Substitutions in a nanobody designed against a DUF4872 domain-containing protein

The target was a DUF4872 domain-containing protein from Chloroflexota, possibly a single domain of it: MMDEDALRFTLLNAYIFIDATGGAGGGIFRYMFSRFLREAAEITGDARLNESADEFQHIGDKWQEVAEIFKQGWEAADPVAVLAETTAPMMELADLEEAAWTRLRESV

The starting nanobody, numbered sequentially along the chain rather than by an antibody scheme, was: QVQLVESGGGLVRTGGSLRLSCAASGSIFGDYIFKWYRQAPGLQREWIATISTKGLIIYASSVEGRFTGSRENEETVYLYLNNLEPEDTAVYYCEVLDKSEKRQYWGQGTQVTVSS

This is the structural model for those sequences.
Amino acid sequence: MMDEDALRFTLLNAYIFIDATGGAGGGIFRYMFSRFLREAAEITGDARLNESADEFQHIGDKWQEVAEIFKQGWEAADPVAVLAETTAPMMELADLEEAAWTRLRESV
Amino acid sequence: QVQLVESGGGLVRTGGSLRLSCAASGSIFGDYIFKWYRQAPGLQREWIATISTKGLIIYASSVEGRFTGSRENEETVYLYLNNLEPEDTAVYYCEVLDKSEKRQYWGQGTQVTVSS
């Protein structure tokens, strides 16, 4: 059984991992990839890459919203309830990523 | 085999509103991710919005704040077009990704024309 302090640090670590400023996952890689795609569109003249870049930028924004939920959980009165609320948003975010990658794969 | 039916297009004045709909059928599980696109004459297709299986939505920057998507159920989504401008004139397309089959389907599109 995880005690409350361990849960709170787990939520803080999830926030750090996902957040665009400190993480190895989540938002920052989507923003970096979006920027790469915009540059690639300019170089190749393929405007479809700008569509994908805009998609990944907004997916990055949704990752930042999830990061905020984890940060709030670290500070919450009931961190177990906050943790339970993260599953659905993350599963839905995976849907958005699948659709964006599928579209991009078909463009190249 | 998934079939898509788009509807709701038409002619409206600048500042007007429309509701587009996209209904998908043919898969027992209805595990669909929906996307909206538009294509104006002489331009490349533009991504507008993506709607996840449970209704999480992202929008293109060009329409954010004016267009609102919603998911009615597992098989039907809407796109509300508000404060329409002549530059919004286009054929609007629905695309569905059927996650269970790993296949994509496109509708035939619905024309939106915004008069000045």

Every structure and binding outcome described here was computed rather than measured.

The first candidate was Q104G, which, per the model, probably impaired recognition of the target severely. In CDR3 of the starting design, Q104 had rested against target T102. Glycine left no side chain to do this, and the variant could not be placed reliably on the target. Either the lost contact or a more flexible backbone may have been responsible. The starting sequence remained the working design.

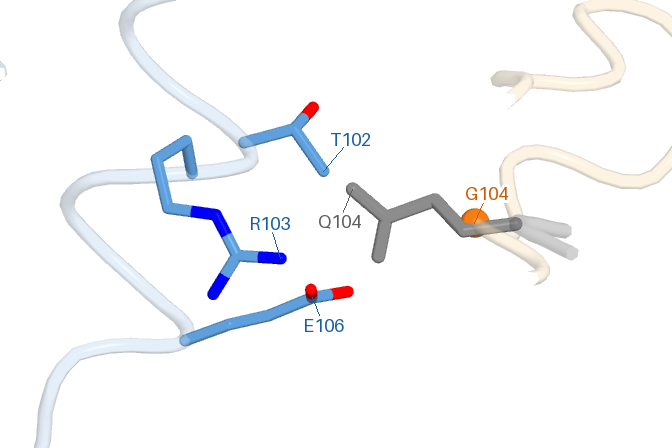
Q104G beside target T102, R103 and E106, with the old side chain in gray, the new one in orange and target residues in blue. Throughout, dashed lines are the polar contacts of just the one model drawn; the text goes by what most predictions agree on, which may be fewer bonds.

When I58T was introduced into the working design, predicted binding declined sharply. I58, in CDR2, had nestled against target H58, I59, K62 and L96, and with threonine there the model found no dependable binding arrangement. Threonine is branched like isoleucine but smaller and polar, so it probably made a poor partner for the nonpolar side chains of target I59 and L96. Isoleucine was retained.

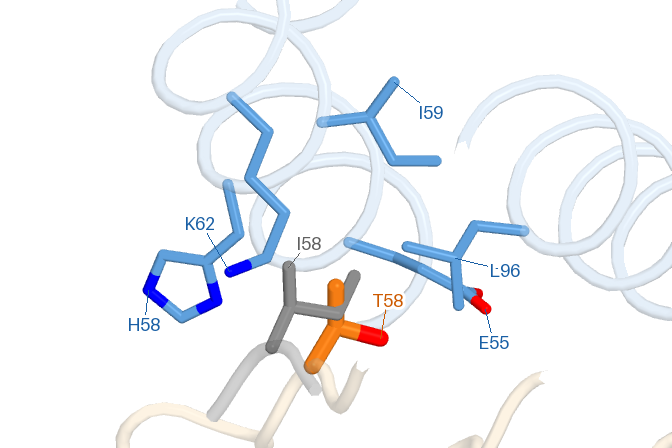
I58T with target E55, H58, I59, K62 and L96.

The Y59Q variant's predicted affinity for the target was roughly maintained. Y59, also in CDR2, had hydrogen bonded to target H58 through its backbone, and glutamine did the same. A main-chain bond does not call for a particular side chain, which may explain why the aromatic ring was dispensable. With no clear gain, the substitution was not carried forward.

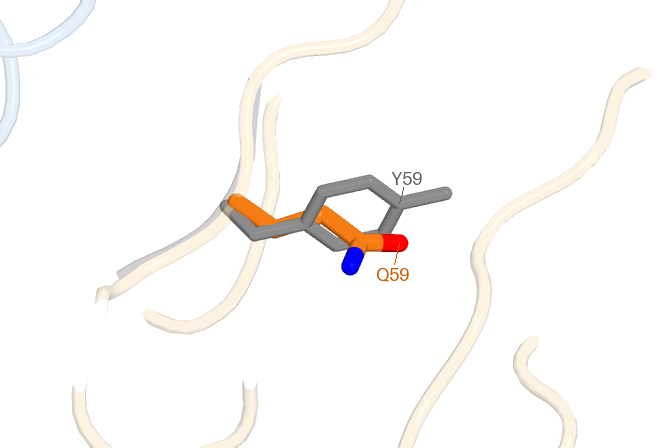
Y59Q, with no target residue near enough to be drawn.

At the same position, Y59G lowered predicted binding greatly. Glycine could in principle have made the backbone hydrogen bond to target H58, but the modelled complex became too uncertain to read. Since glutamine had been tolerated, the missing ring alone was an unlikely cause. More plausibly, having no side chain at all loosened the strand that presented the bond and the neighboring binder residue I58. The working design was unchanged.

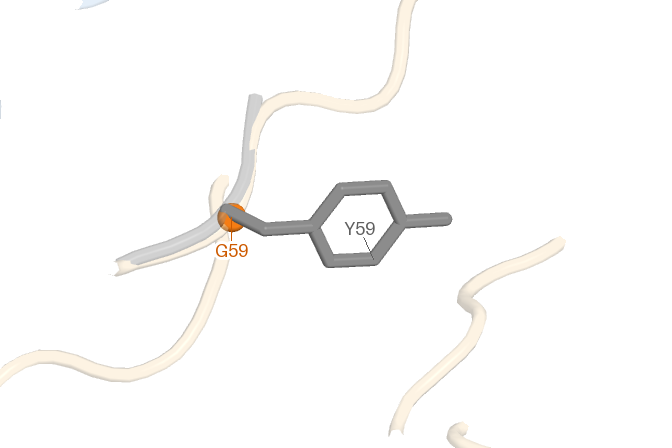
Y59G, laid onto the earlier design's pose, with no target residue close enough to show.

Introduced into the working design, T50Y produced a large loss in predicted binding. The small CDR2 residue T50 had lain against target L96, whereas the tyrosine variant had no well-defined position on the target. The much larger ring probably did not fit where the nanobody came close to the target helix. Threonine stayed.

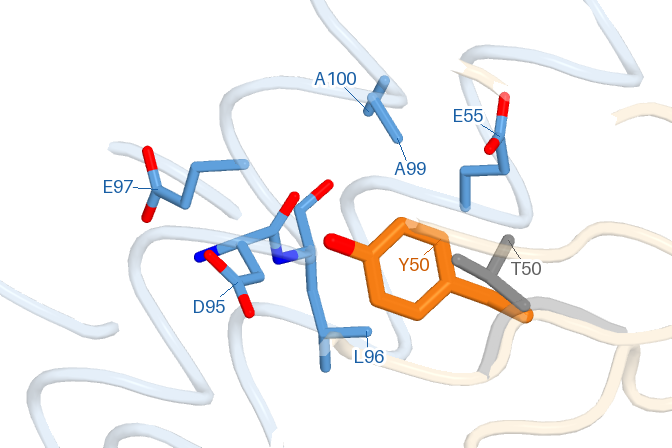
T50Y, laid onto the earlier design's pose, with target E55, D95, L96, E97, A99 and A100.

Binding was modelled for T53N, which hurt it badly. T53 in CDR2 had sat against target D95 and hydrogen bonded to it through both backbone and side chain. No trustworthy complex emerged with asparagine. Although an amide can also donate a hydrogen bond, it reaches farther and points differently from a threonine hydroxyl, so the site seemed to need a particular geometry as well as polarity. The substitution was dropped.

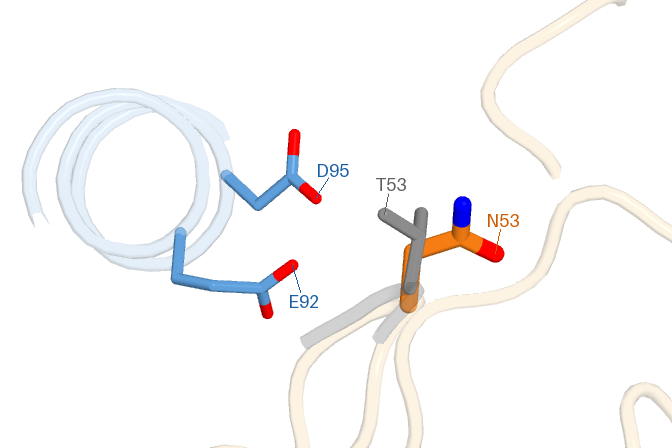
T53N next to target E92 and D95.

Per the model, K99N probably weakened recognition of the target a great deal. K99 in CDR3 had formed a salt bridge with target D95 while lying along target E98, and the variant could not be docked with any certainty. A long, positively charged side chain suits this acidic stretch, and the short, neutral asparagine probably lacked the charge, the reach or both. Lysine was kept.

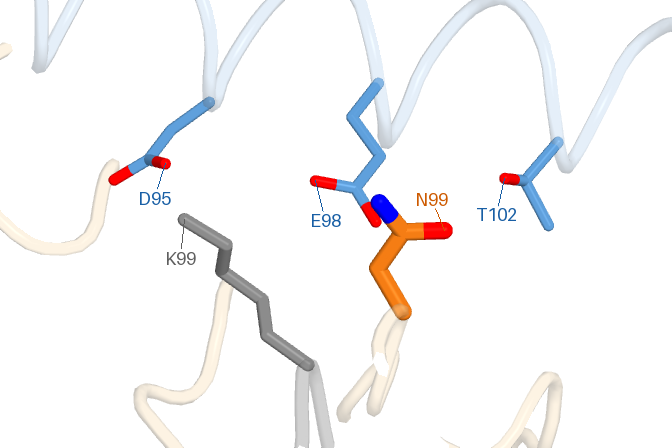
K99N, laid onto the earlier design's pose, with target D95, E98 and T102.

When Y59F was introduced into the working design, predicted binding improved. Phenylalanine made the same backbone hydrogen bond to target H58 as tyrosine, so the contacts did not explain the gain from removing the hydroxyl. Taken with the glutamine and glycine results, this suggested that the side chain acted indirectly, perhaps by influencing how CDR2 was held. The Y59F candidate became the working design.

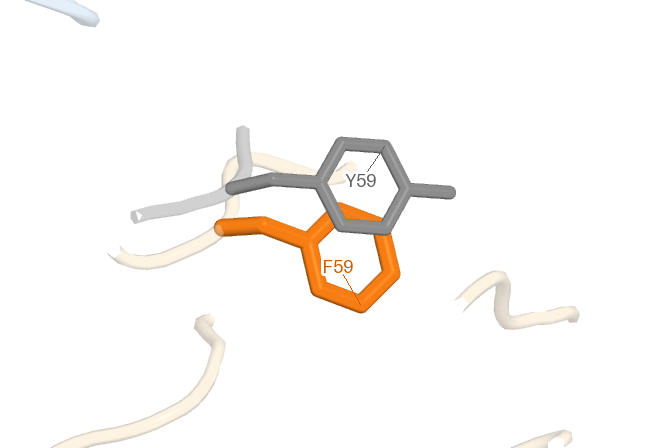
Y59F, with no target residue within drawing distance.

The L56M variant's predicted affinity for the target increased. In CDR2, L56 had touched target K62, E92 and L96 and made a backbone hydrogen bond to E92. Methionine preserved all of this and also reached target P89 and L93. Its longer, unbranched and flexible side chain apparently settled farther into a largely nonpolar patch than leucine could. L56M joined Y59F in the working design.

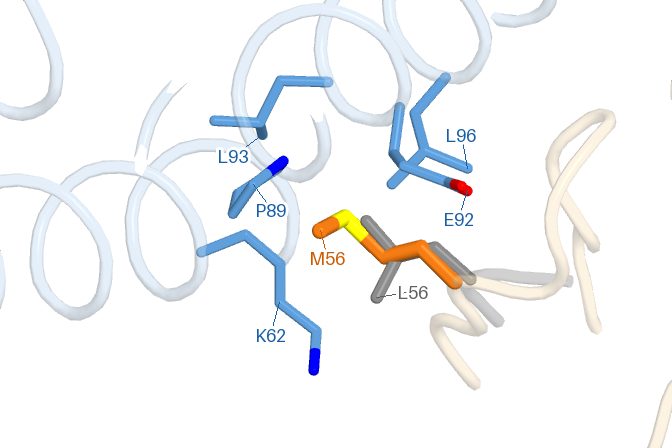
L56M among target K62, P89, E92, L93 and L96.

In the next candidate, L97F lowered predicted binding steeply. L97 in CDR3 had leaned on target E98, but phenylalanine lay against target T102 and E106 instead. Binder K99 also stopped resting against target E98. The bulkier ring may have shifted CDR3 along the helix, and its new contacts evidently did not make up for those given up. The working design kept leucine.

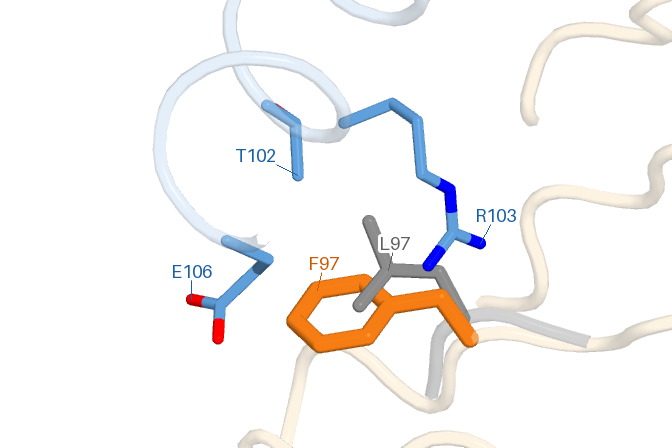
L97F with target T102, R103 and E106, the old binder laid onto the new pose.

Introduced into the working design, S52F produced a heavy loss in predicted binding. S52 in CDR2 had fitted against target E92, D95 and L96, with a hydrogen bond to E92. With phenylalanine, the model could not settle on a binding mode. The ring removed the hydroxyl and added bulk in a closely surrounded spot, and either change could have accounted for the result. Serine remained.

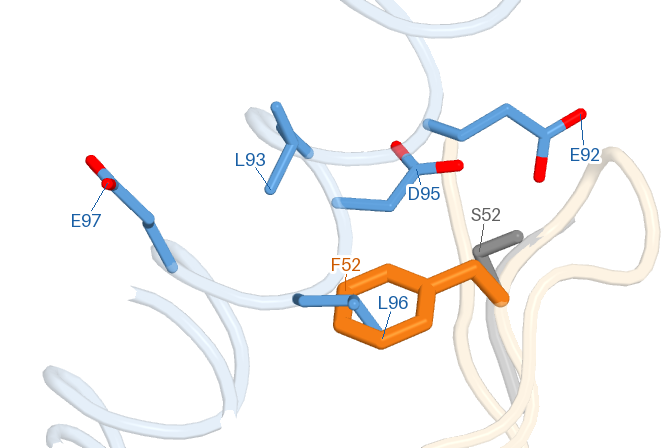
S52F, laid onto the earlier design's pose, with target E92, L93, D95, L96 and E97.

Binding was modelled again for I58T, now alongside Y59F and L56M, and the substitution hurt it greatly. This time the contacts could be read: threonine still touched target H58 but no longer met I59, K62 or L96. In the binder's framework, S61 lost a hydrogen bond to target H58, while W47 gained a contact with target E51. These changes supported the idea that isoleucine's nonpolar bulk helped seat this part of the nanobody. I58T was again left out.

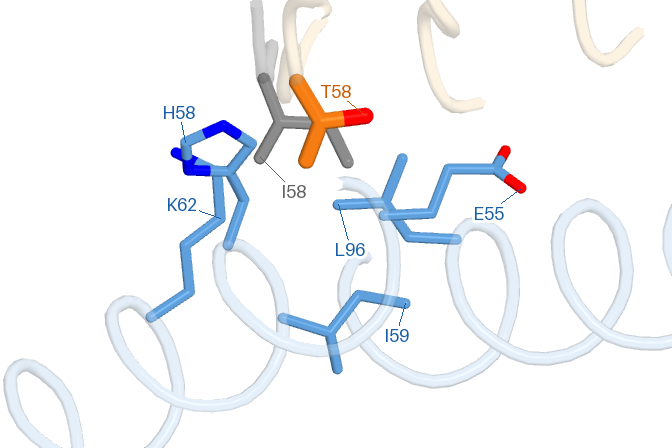
I58T in the Y59F and L56M background, with target E55, H58, I59, K62 and L96.

Per the model, I58P probably impaired recognition of the target to a large degree. The isoleucine contacts with target H58, I59, K62 and L96 gave way to a complex with no reliable arrangement. Proline is nonpolar, but like threonine it lacks isoleucine's reach, and it can also distort a strand by restricting the backbone. Both replacements thus pointed to a need for a full-sized hydrophobic side chain, and isoleucine stayed.

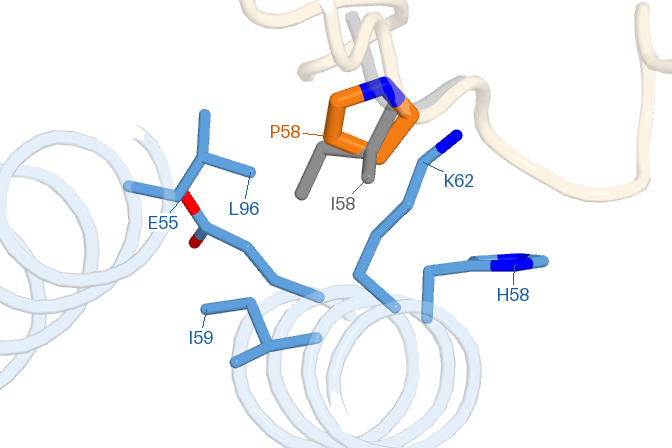
I58P, laid onto the earlier design's pose, with target E55, H58, I59, K62 and L96.

When D31E was introduced into the working design, predicted binding held about steady. Neither aspartate nor glutamate at this CDR1 position made lasting contact with the target, so lengthening the side chain while keeping its charge probably mattered little. A salt bridge appeared elsewhere, between binder K102 and target E98, without an evident net benefit. The substitution was not adopted.

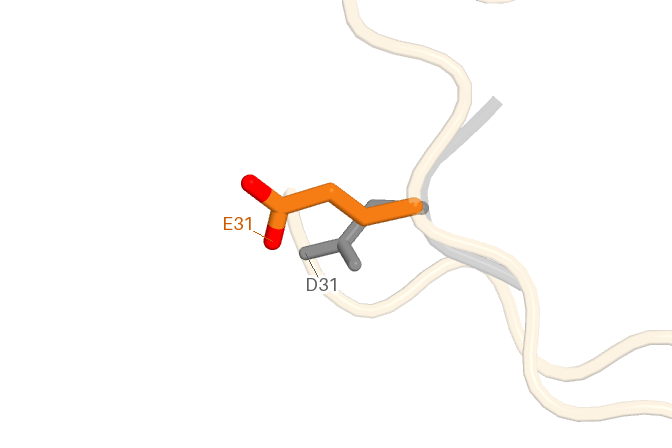
D31E, with no target residue near enough to appear.

The R103K variant's predicted affinity for the target was essentially maintained. The binder's R103, in CDR3, had no persistent contact with the target, and neither did the lysine. Exchanging one positive side chain for another at such a position presumably left the interface much as it was. The working design kept arginine.

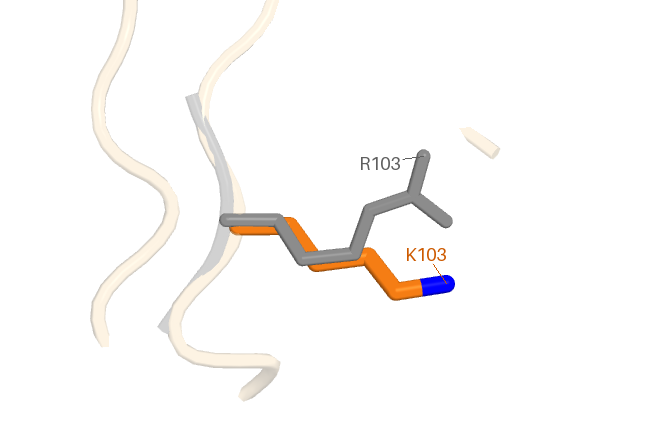
Binder substitution R103K, with no target residue close enough to be drawn.

In the next candidate, K35W raised predicted binding. In the working design, K35 of CDR1 had touched target A99 but also sat near the like-charged target R103. Tryptophan kept the contact with A99 and spread across target T102 and R103. The gain probably came from removing the repulsion, from the ring's broader contact surface, or from both. Elsewhere, binder K99 traded its packing against target E98 for a salt bridge with it, and binder Y37 lost contact with target R103. K35W was carried into the working design.

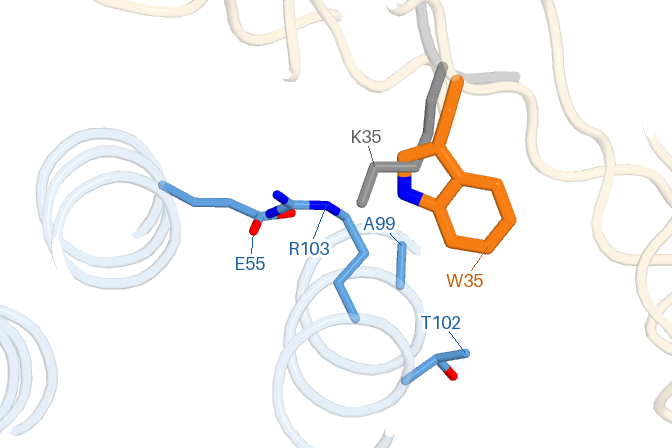
K35W with target E55, A99, T102 and R103.

Introduced into the working design, K102N produced no clear net change in predicted binding. K102 in CDR3 had by then formed a salt bridge with target E98, whereas asparagine made no stable contact. That bridge seemed to contribute little, perhaps because binder K99 already paired with the same glutamate. The contrast with K99N suggested that salt bridges to this helix were not equally valuable. The substitution was not kept.

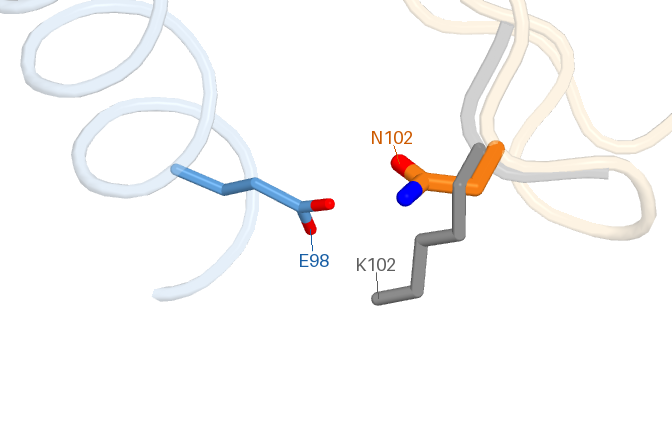
K102N near target E98.

The best design overall carried K35W, L56M and Y59F. It was predicted to bind far better than the starting nanobody, although confidence in its modelled interface was only moderate.

Its sequence was: QVQLVESGGGLVRTGGSLRLSCAASGSIFGDYIFWWYRQAPGLQREWIATISTKGMIIFASSVEGRFTGSRENEETVYLYLNNLEPEDTAVYYCEVLDKSEKRQYWGQGTQVTVSS

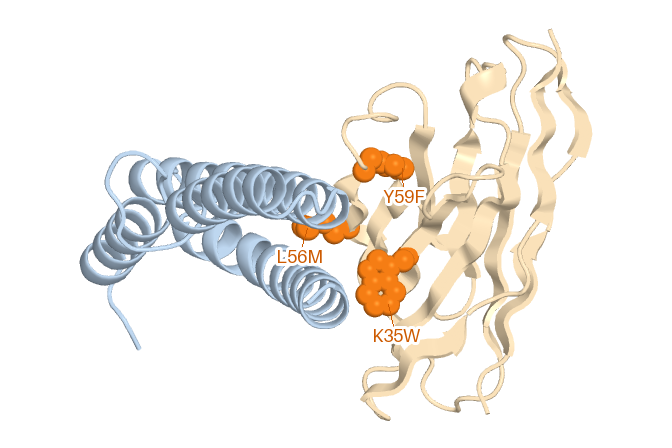
The whole final complex, with the target in pale blue, the binder in pale orange and the side chains that differ from the start as orange spheres.

Overall, the predictions favored a binder that combined nonpolar contact with well-placed polar groups on the target's helices. CDR2 carried much of the interface. Methionine at binder position 56 and isoleucine at 58 together covered the patch around target I59, K62, P89, L93 and L96. Small hydroxyl-bearing residues suited binder positions 50, 52 and 53, with T50 against target L96 and with S52 and T53 hydrogen bonding to target E92 and D95, respectively. Binder position 59 met the target through its backbone and did best with phenylalanine.

Outside CDR2, the predictions favored tryptophan over lysine at binder position 35, facing target A99, T102 and R103. In CDR3 they favored a long positive side chain at 99 for target D95 and E98, leucine at 97, and glutamine at 104, which hydrogen bonded to target E106 in the final model. Binder positions 31, 102 and 103 tolerated the substitutions tried. The changes to avoid, by these predictions, were aromatic bulk at binder positions 50, 52 and 97, threonine or proline at 58, asparagine at 53 or 99, and glycine at 59 or 104.